Designing an antibody Fv against a Methanobacterium EVE domain-containing protein

Target sequence: MVNYWLWVAKEDSMNDNDEVGSCQRWDGCDPDTEIGDYVLIYRISPHRDIKYLGEITKDCFLNTSKLPNEEYYCEFKILSNFEDELELKDMKDETELVEWYPLKNKFHKRLFSITEDYWKVLEKLIISKNQSSKDVFLN

Starting Fv: VH: EVKLVESGPELKKPGETVKISCKASGFASRIYFSNWVKQAPGKGLKWMGWIFSVGSKTTYADDFKGRFAFSLETSASTAYLQINNLKNEDTATYFCARDVAEVPDEVYWGQGTTLTVSS VL: DIVMTQAPATLSVTPGDRVSLSCRASQSAESFVYWYQQKSHESPRLLLKYGDEQASGIPSRFSGSGSGSDFTLTINSVEPEDVGMYYCQNQGSSKKTFGGGTKLEIK

Predicted complex (target, then binder):
Amino acid sequence: MVNYWLWVAKEDSMNDNDEVGSCQRWDGCDPDTEIGDYVLIYRISPHRDIKYLGEITKDCFLNTSKLPNEEYYCEFKILSNFEDELELKDMKDETELVEWYPLKNKFHKRLFSITEDYWKVLEKLIISKNQSSKDVFLN
Amino acid sequence: EVKLVESGPELKKPGETVKISCKASGFASRIYFSNWVKQAPGKGLKWMGWIFSVGSKTTYADDFKGRFAFSLETSASTAYLQINNLKNEDTATYFCARDVAEVPDEVYWGQGTTLTVSS
Amino acid sequence: DIVMTQAPATLSVTPGDRVSLSCRASQSAESFVYWYQQKSHESPRLLLKYGDEQASGIPSRFSGSGSGSDFTLTINSVEPEDVGMYYCQNQGSSKKTFGGGTKLEIK
Repeated sequence: MVNYWLWVAKEDSMNDNDEVGSCQRWDGCDPDTEIGDYVLIYRISPHRDIKYLGEITKDCFLNTSKLPNEEYYCEFKILSNFEDELELKDMKDETELVEWYPLKNKFHKRLFSITEDYWKVLEKLIISKNQSSKDVFLN
Repeated sequence: EVKLVESGPELKKPGETVKISCKASGFASRIYFSNWVKQAPGKGLKWMGWIFSVGSKTTYADDFKGRFAFSLETSASTAYLQINNLKNEDTATYFCARDVAEVPDEVYWGQGTTLTVSS
Repeated sequence: DIVMTQAPATLSVTPGDRVSLSCRASQSAESFVYWYQQKSHESPRLLLKYGDEQASGIPSRFSGSGSGSDFTLTINSVEPEDVGMYYCQNQGSSKKTFGGGTKLEIK
């Protein structure tokens, strides 16, 4: 079963030139994260948008070198760098996202699980702004 | 299982054009990177670039910008490398290699296509 | 483009030796380096993923280490069948450049 995640990135967590095909490491992912899972990356102020789609390329692993503040690392590959980002205002205007926990709580955590139903809503919104992204989601 | 089969050997003269194919069979993933790699006789592997199945986005290594073109025929699961205005230095074996989203921890390689360019 | 520099260019060894092959990236690749083996007249074979993870079916004598800009492939006890070329490849950027290779040969 493929899981869907939302990662909330500070501006300096992702480079402006992050490219499709690059592999990167993410600190502080959910221990249930598995290879083949999909992730959307929301950027906080000043961007306030969902900018990237990634795929997990390595099972989540514990970084014991950071004891006592144990964190799980995930590795991922960027599959899309949305040219027309899904902005916070677009999400607020979508009635199907009114009860979506991350949006209601102003993306207050760095990590959220996305249910399949909300993933489909986000997918629809992203594709409406980025037609080429349809192939990535219809997999 | 994914298997990559490249087109057969090519013998060409300078100035001509060649189009090498790489046909995939097995897993039917719509999300993949198709890489091309050059190996001149007695030399190492040189990454030429990739074409991404999503939107046919391409990236070329600096040395391969210009005469080299990647394309995909997704309905036939086939990637193509076209080399225009062939030069003697294009004599090499050309490999295709594929990363697929379904198996992000594996890379599949074709058997290589030998190209000889001589006057 | 990221430059991957491999050393030594040639390594002559006796079966049973423990050997190390070096790969240096011109920019940090974090842990995102693949290692390949290529025997004469064959396609490359993936040995290690992400710097240290053995690919499927790879003997345990092959191991990897390193992060950032410096990476090492170690063959714990060389066997005669290990003769060939070894390449590192950058995976940390969209451009997947290879190193120049290290030739492993038996004395």

The site centres on the target's strand residues G21 to R25, E55, E75, K77 and L79, flanked by loop residues such as V20, T57 and K58 and by a helix carrying D135 and V136. Binder residues take the prefix H: (heavy chain) or L: (light chain), and target residues take none. Numbering runs sequentially along each chain rather than following an antibody scheme. All structures and binding outcomes here are computed, and none comes from an assay. Each variant is made from, and compared with, the best design so far, called the baseline.

1. Q: H:V103, in CDR-H3, has no steady contact with the target. Is predicted binding lower or higher after H:V103->P?

A: Neither; it is essentially the same, and the baseline stands. Proline packs against I35 and G36, but this added contact at the edge of the site apparently counts for little.

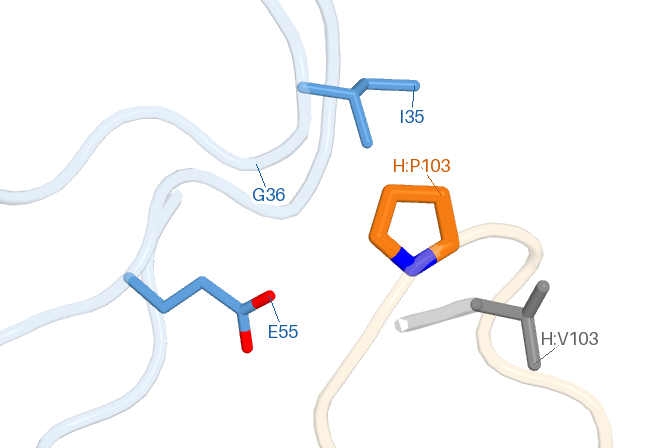
H:V103->P near I35, G36 and E55, with the old side chain gray, the new one orange and target residues blue. Each close-up shows one of several predicted models, with close polar atoms joined by dashes; the text follows the consensus of the predictions, so the two can differ.

2. Q: H:F52 in CDR-H2 rests on V20, L:F32 in CDR-L1 lies across C23, Q24, R25 and E75, and L:D52 in CDR-L2 forms a salt bridge with K58. What's the verdict on H:F52->L/L:F32->Y/L:D52->N?

A: Unfavourable, with far weaker predicted binding, so the changes are dropped. The variant cannot be placed reliably on the target. It alters two aromatic contacts and removes a charge at once, so this result cannot single out a cause.

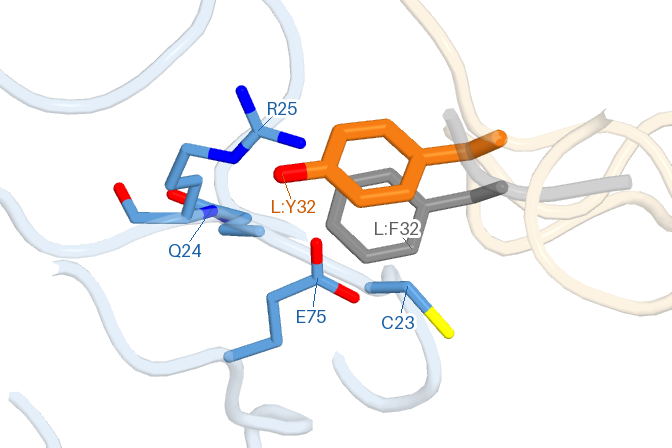
L:F32->Y beside C23, Q24, R25 and E75.

3. Q: H:G55 in CDR-H2 makes no lasting contact, H:D99 in CDR-H3 grazes K77, and L:F32 covers C23 to R25 and E75. Is it true, as my colleague thinks, that H:G55->K/H:D99->A/L:F32->I binds more poorly than the baseline?

A: Yes, predicted binding is far weaker, and the baseline stays. No dependable binding position emerges. Losing the flat ring, the acid near K77 or glycine's backbone freedom could each contribute.

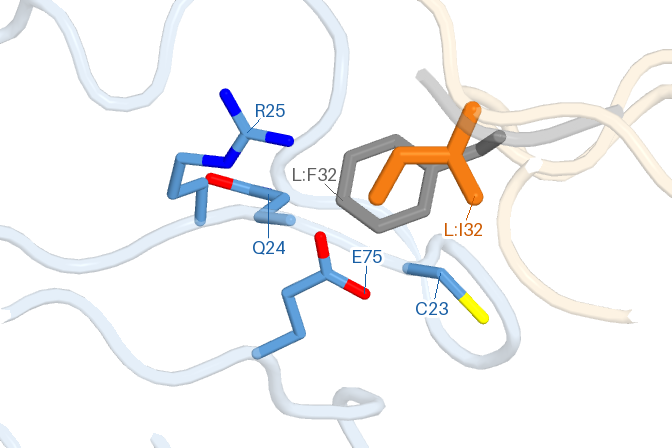
L:F32->I with C23, Q24, R25 and E75.

4. Q: H:A101, in CDR-H3, only brushes E55. Does predicted binding fall or rise after H:A101->V?

A: It rises, and this variant becomes the baseline. Valine packs against E55 and L79. Its extra methyl groups probably fill space that alanine leaves open, with the leucine offering a suitably nonpolar partner.

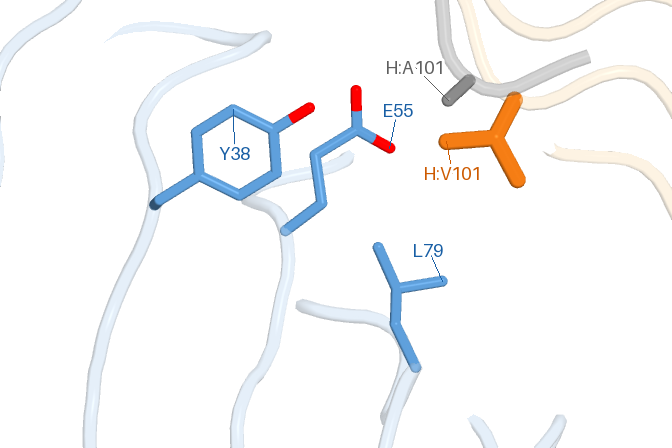
H:A101->V among Y38, E55 and L79.

5. Q: L:G92, in CDR-L3, makes only glancing contact with S22 and C23. What's the verdict on L:G92->Y?

A: Neutral. Predicted binding is about the same, and the change is not kept. Tyrosine packs on N17, and its backbone hydrogen-bonds to N17 and to the backbone of C23. Elsewhere, H:P104 settles against I35 and T57, but H:D99 and H:D105 lose their salt bridges with K77. The gains and losses may cancel.

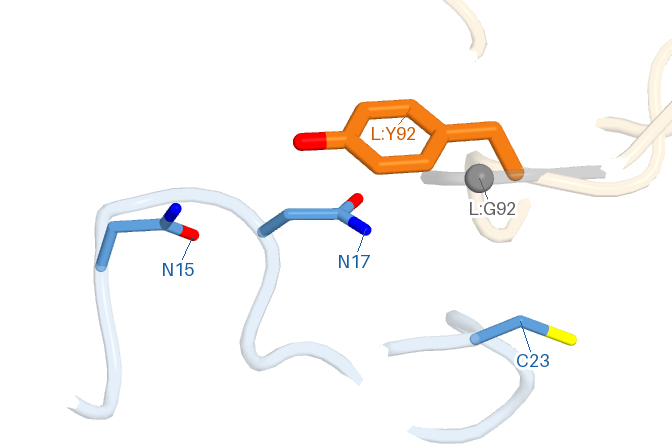
L:G92->Y near N15, N17 and C23.

6. Q: L:F32 packs against C23, Q24, R25 and E75. My colleague thinks L:F32->Y on its own binds more strongly than the baseline. Do you agree?

A: No, it is predicted to bind far more weakly and is set aside. Tyrosine keeps much of the packing and hydrogen-bonds to the backbone of R25, while L:E30 loses its own bond to that backbone. The hydroxyl may crowd a closely fitted spot or cost more to strip of water than it repays. This change could be enough to explain variant 2.

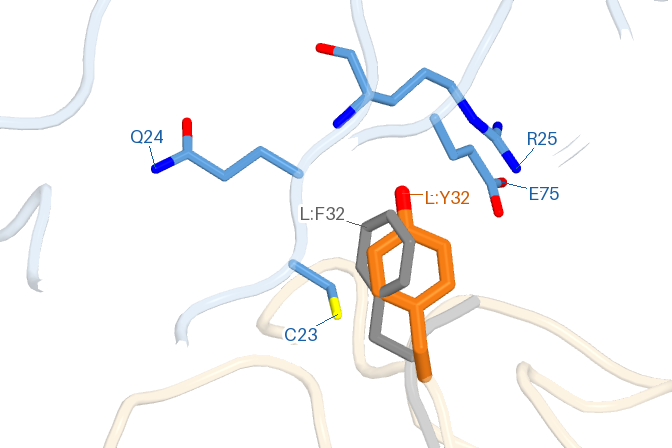
L:F32->Y against C23, Q24, R25 and E75.

7. Q: In the current baseline, H:F52 packs on both V20 and L79. Is predicted binding lower or higher after H:F52->L alone?

A: Neither; it hardly moves, and phenylalanine stays. Leucine only skims V20 and L79. H:V101 loses L79 and H:D105 loses its salt bridge with K77, while H:R30 gains hydrogen bonds to the backbone of D135 and V136. The ring seems dispensable, perhaps because other contacts compensate.

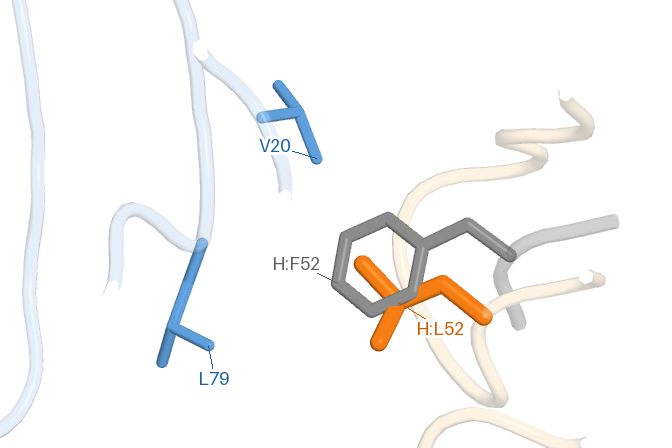
H:F52->L beside V20 and L79.

8. Q: H:R30 in CDR-H1 forms a salt bridge with D135. In CDR-L3, L:Q91 hydrogen-bonds to C23 backbone to backbone, and L:G92 grazes S22 and C23. What's the verdict on H:R30->T/L:Q91->I/L:G92->Y?

A: Unfavourable. Predicted binding is weaker, so the baseline holds. Threonine just reaches N139, isoleucine brushes G21 and C23, and tyrosine takes over the backbone bond to C23. L:E53 gains a salt bridge with K58, but those to D135 and from H:D105 to K77 disappear. Since L:G92->Y alone is neutral on this baseline, suspicion falls on the other two changes or on the combination.

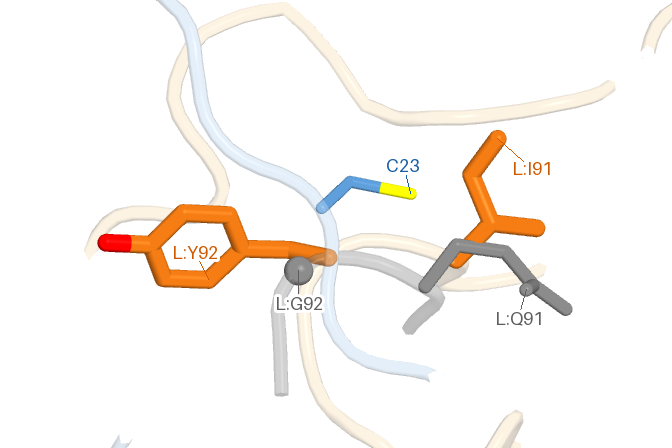
L:G92->Y/L:Q91->I next to C23.

9. Q: H:G55 now grazes S132, H:D99 forms a salt bridge with K77, and H:V101 packs on E55 and L79. Is my colleague right to expect poorer binding from H:G55->P/H:D99->E/H:V101->F?

A: Yes, the prediction is much poorer, and none of these changes is kept. The modelled complex is too uncertain to read contacts from. Proline may distort CDR-H2, glutamate may be too long for the pairing with K77, or phenylalanine may overfill valine's space.

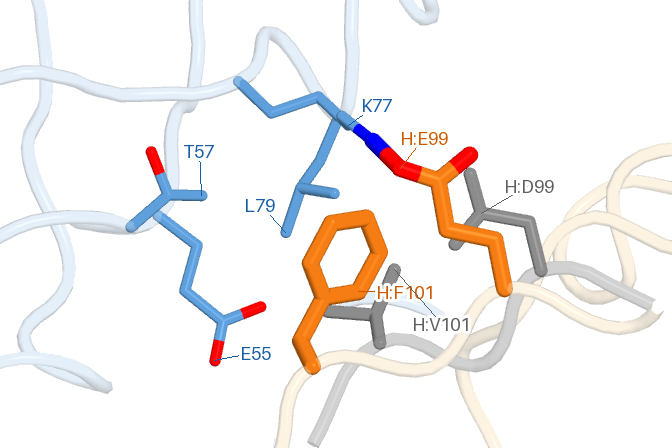
H:V101->F/H:D99->E with E55, T57, K77 and L79.

10. Q: H:I31 in CDR-H1 packs on L79 and V136, L:E30 in CDR-L1 hydrogen-bonds to the backbone of R25, and L:Q91 bonds to the backbone of C23. Is predicted binding lower or higher after H:I31->V/L:E30->Y/L:Q91->V?

A: Higher, and all three changes enter the baseline. H:V31 packs on V136 and N139, L:Y30 lies against R25, and L:V91 lightly touches G21 and C23. New hydrogen bonds link the backbone of H:V101 to N139 and L:Y50 to K58, though H:W50 and H:K57 leave V20. An aromatic ring suits arginine's flat side chain, and the smaller H:V31 may let the heavy chain sit closer to N139, but no single change can be credited.

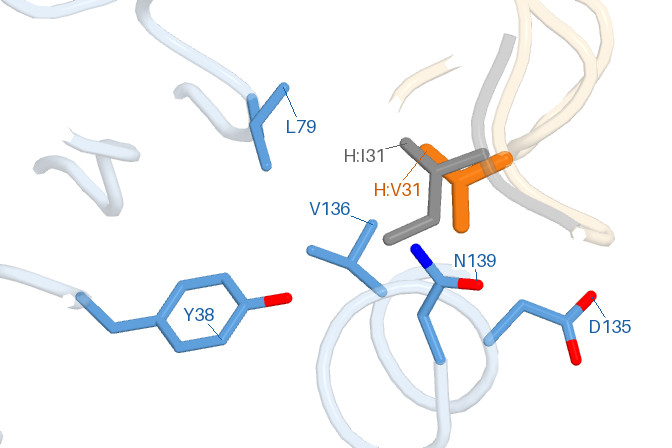
H:I31->V among Y38, L79, D135, V136 and N139.

11. Q: H:E102, in CDR-H3, has only marginal contact with E55, another acid. What's the verdict on H:E102->G?

A: Unfavourable, with weaker predicted binding, so glutamate remains. Glycine is just as marginal against E55. H:V31 gains contact with D135, while H:V103 comes away from I35. Removing a like charge might be expected to help, but glycine probably loosens the loop that positions its neighbours.

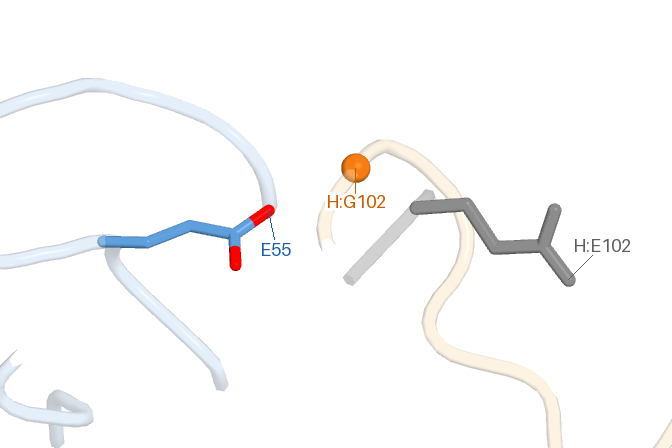
H:E102->G near E55.

12. Q: H:V54, in CDR-H2, packs on the helix at S132 and V136. My colleague expects H:V54->H to bind more poorly than the baseline. What is your opinion?

A: The prediction agrees by a wide margin, and valine stays. Histidine packs on D135 and V136 and hydrogen-bonds to the backbone of V136, while H:W50 loses G21 and H:K57 regains V20. The contacts alone do not explain so large a drop. A bulkier, polar ring may simply fit the helix less well than compact valine.

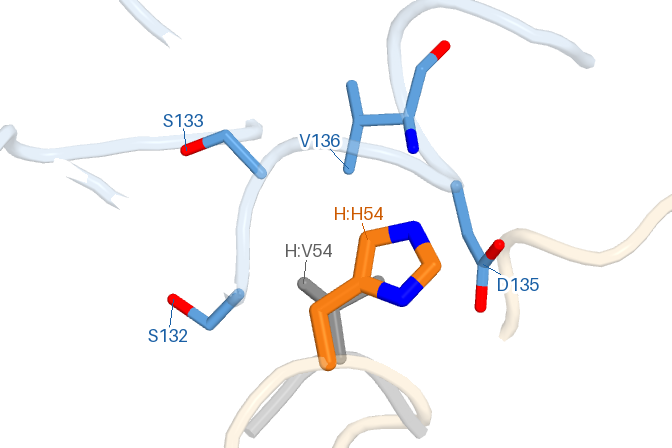
H:V54->H beside S132, S133, D135 and V136.

13. Q: In the present baseline, the backbone of L:G92 hydrogen-bonds to N17 and C23. Is predicted binding lower or higher after L:G92->Y in this setting?

A: Higher, and the variant becomes the baseline. Tyrosine keeps both bonds and adds packing on N17 and C23. H:W50 and H:K57 return to V20 and the backbone of H:R30 bonds to N139, though L:Y50 loses its bond to K58. Unlike in variant 5, the K77 salt bridges survive. The changes from variant 10 may have positioned the loop so that the ring now fits with less disturbance.

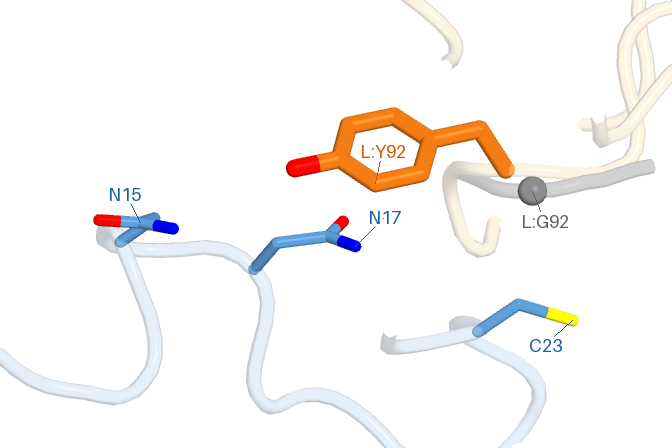
L:G92->Y with N15, N17 and C23.

14. Q: H:K57, in CDR-H2, packs on V20. What's the verdict on H:K57->L?

A: Neutral. Predicted binding is essentially unchanged, and lysine is retained. Leucine packs on V20 too, which suggests that lysine contributes here through its carbon chain rather than its charge.

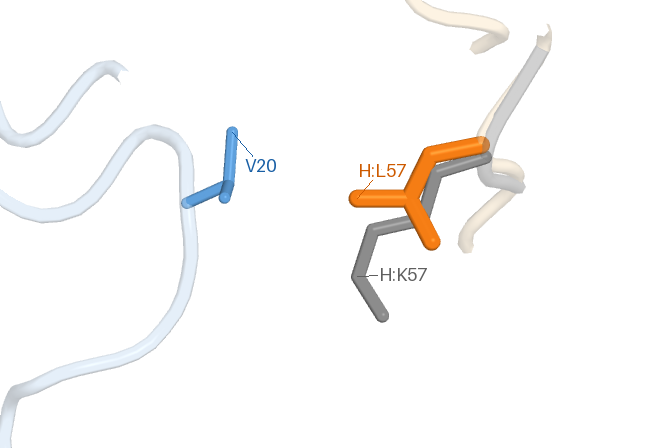
H:K57->L against V20.

15. Q: H:R30 forms a salt bridge with D135, and its backbone hydrogen-bonds to N139. Is it true, as my colleague thinks, that H:R30->T alone improves on the baseline?

A: No, predicted binding is far weaker, and arginine stays. Threonine makes neither bond and only brushes N139. Across the interface, L:Y92 stops packing on C23 and L:S94 loses its backbone bond to S22. The long, charged side chain probably anchors one end of the Fv, and its loss may also have contributed in variant 8.

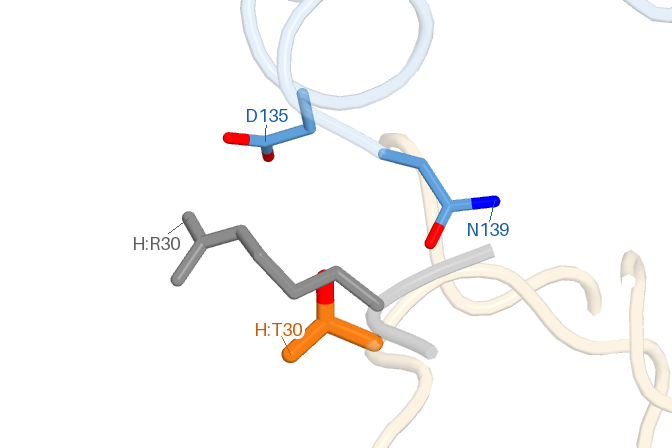
H:R30->T near D135 and N139.

The best design overall is variant 13, which carries H:I31->V/H:A101->V/L:E30->Y/L:Q91->V/L:G92->Y. It is predicted to bind far better than the starting Fv, and its interface is modelled with confidence.

Final Fv: VH: EVKLVESGPELKKPGETVKISCKASGFASRVYFSNWVKQAPGKGLKWMGWIFSVGSKTTYADDFKGRFAFSLETSASTAYLQINNLKNEDTATYFCARDVVEVPDEVYWGQGTTLTVSS VL: DIVMTQAPATLSVTPGDRVSLSCRASQSAYSFVYWYQQKSHESPRLLLKYGDEQASGIPSRFSGSGSGSDFTLTINSVEPEDVGMYYCQNVYSSKKTFGGGTKLEIK

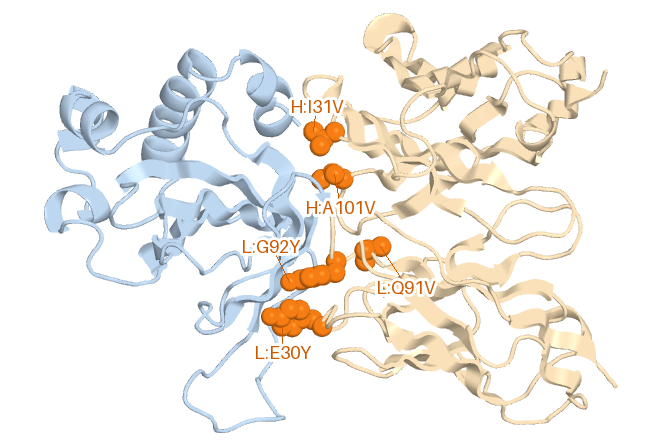
The whole final complex, with the target pale blue, the binder pale orange and side chains that differ from the start as orange spheres.

What does this target want from a binder? Along C23 to R25, the predictions favour aromatic cover: phenylalanine at L:32, tyrosine at L:92 once its surroundings suit it, and tyrosine at L:30, although that is tested only alongside other changes. Near L79 and the helix, they favour compact nonpolar side chains, with valine at H:101 and H:54. V20 takes nonpolar packing from H:F33, H:W50, H:F52 and H:K57, and leucine is tolerated at either of the last two.

Among charged contacts, the best supported is arginine at H:30 facing D135. The final model also pairs H:D99 and H:D105 with K77, and L:D52 and L:E53 with K58, though none of these is tested alone. The predictions argue against tyrosine at L:32, histidine at H:54, glycine at H:102 and threonine at H:30. The first two each gain a hydrogen bond yet fare far worse, so a new polar contact seems to be no substitute for a close fit.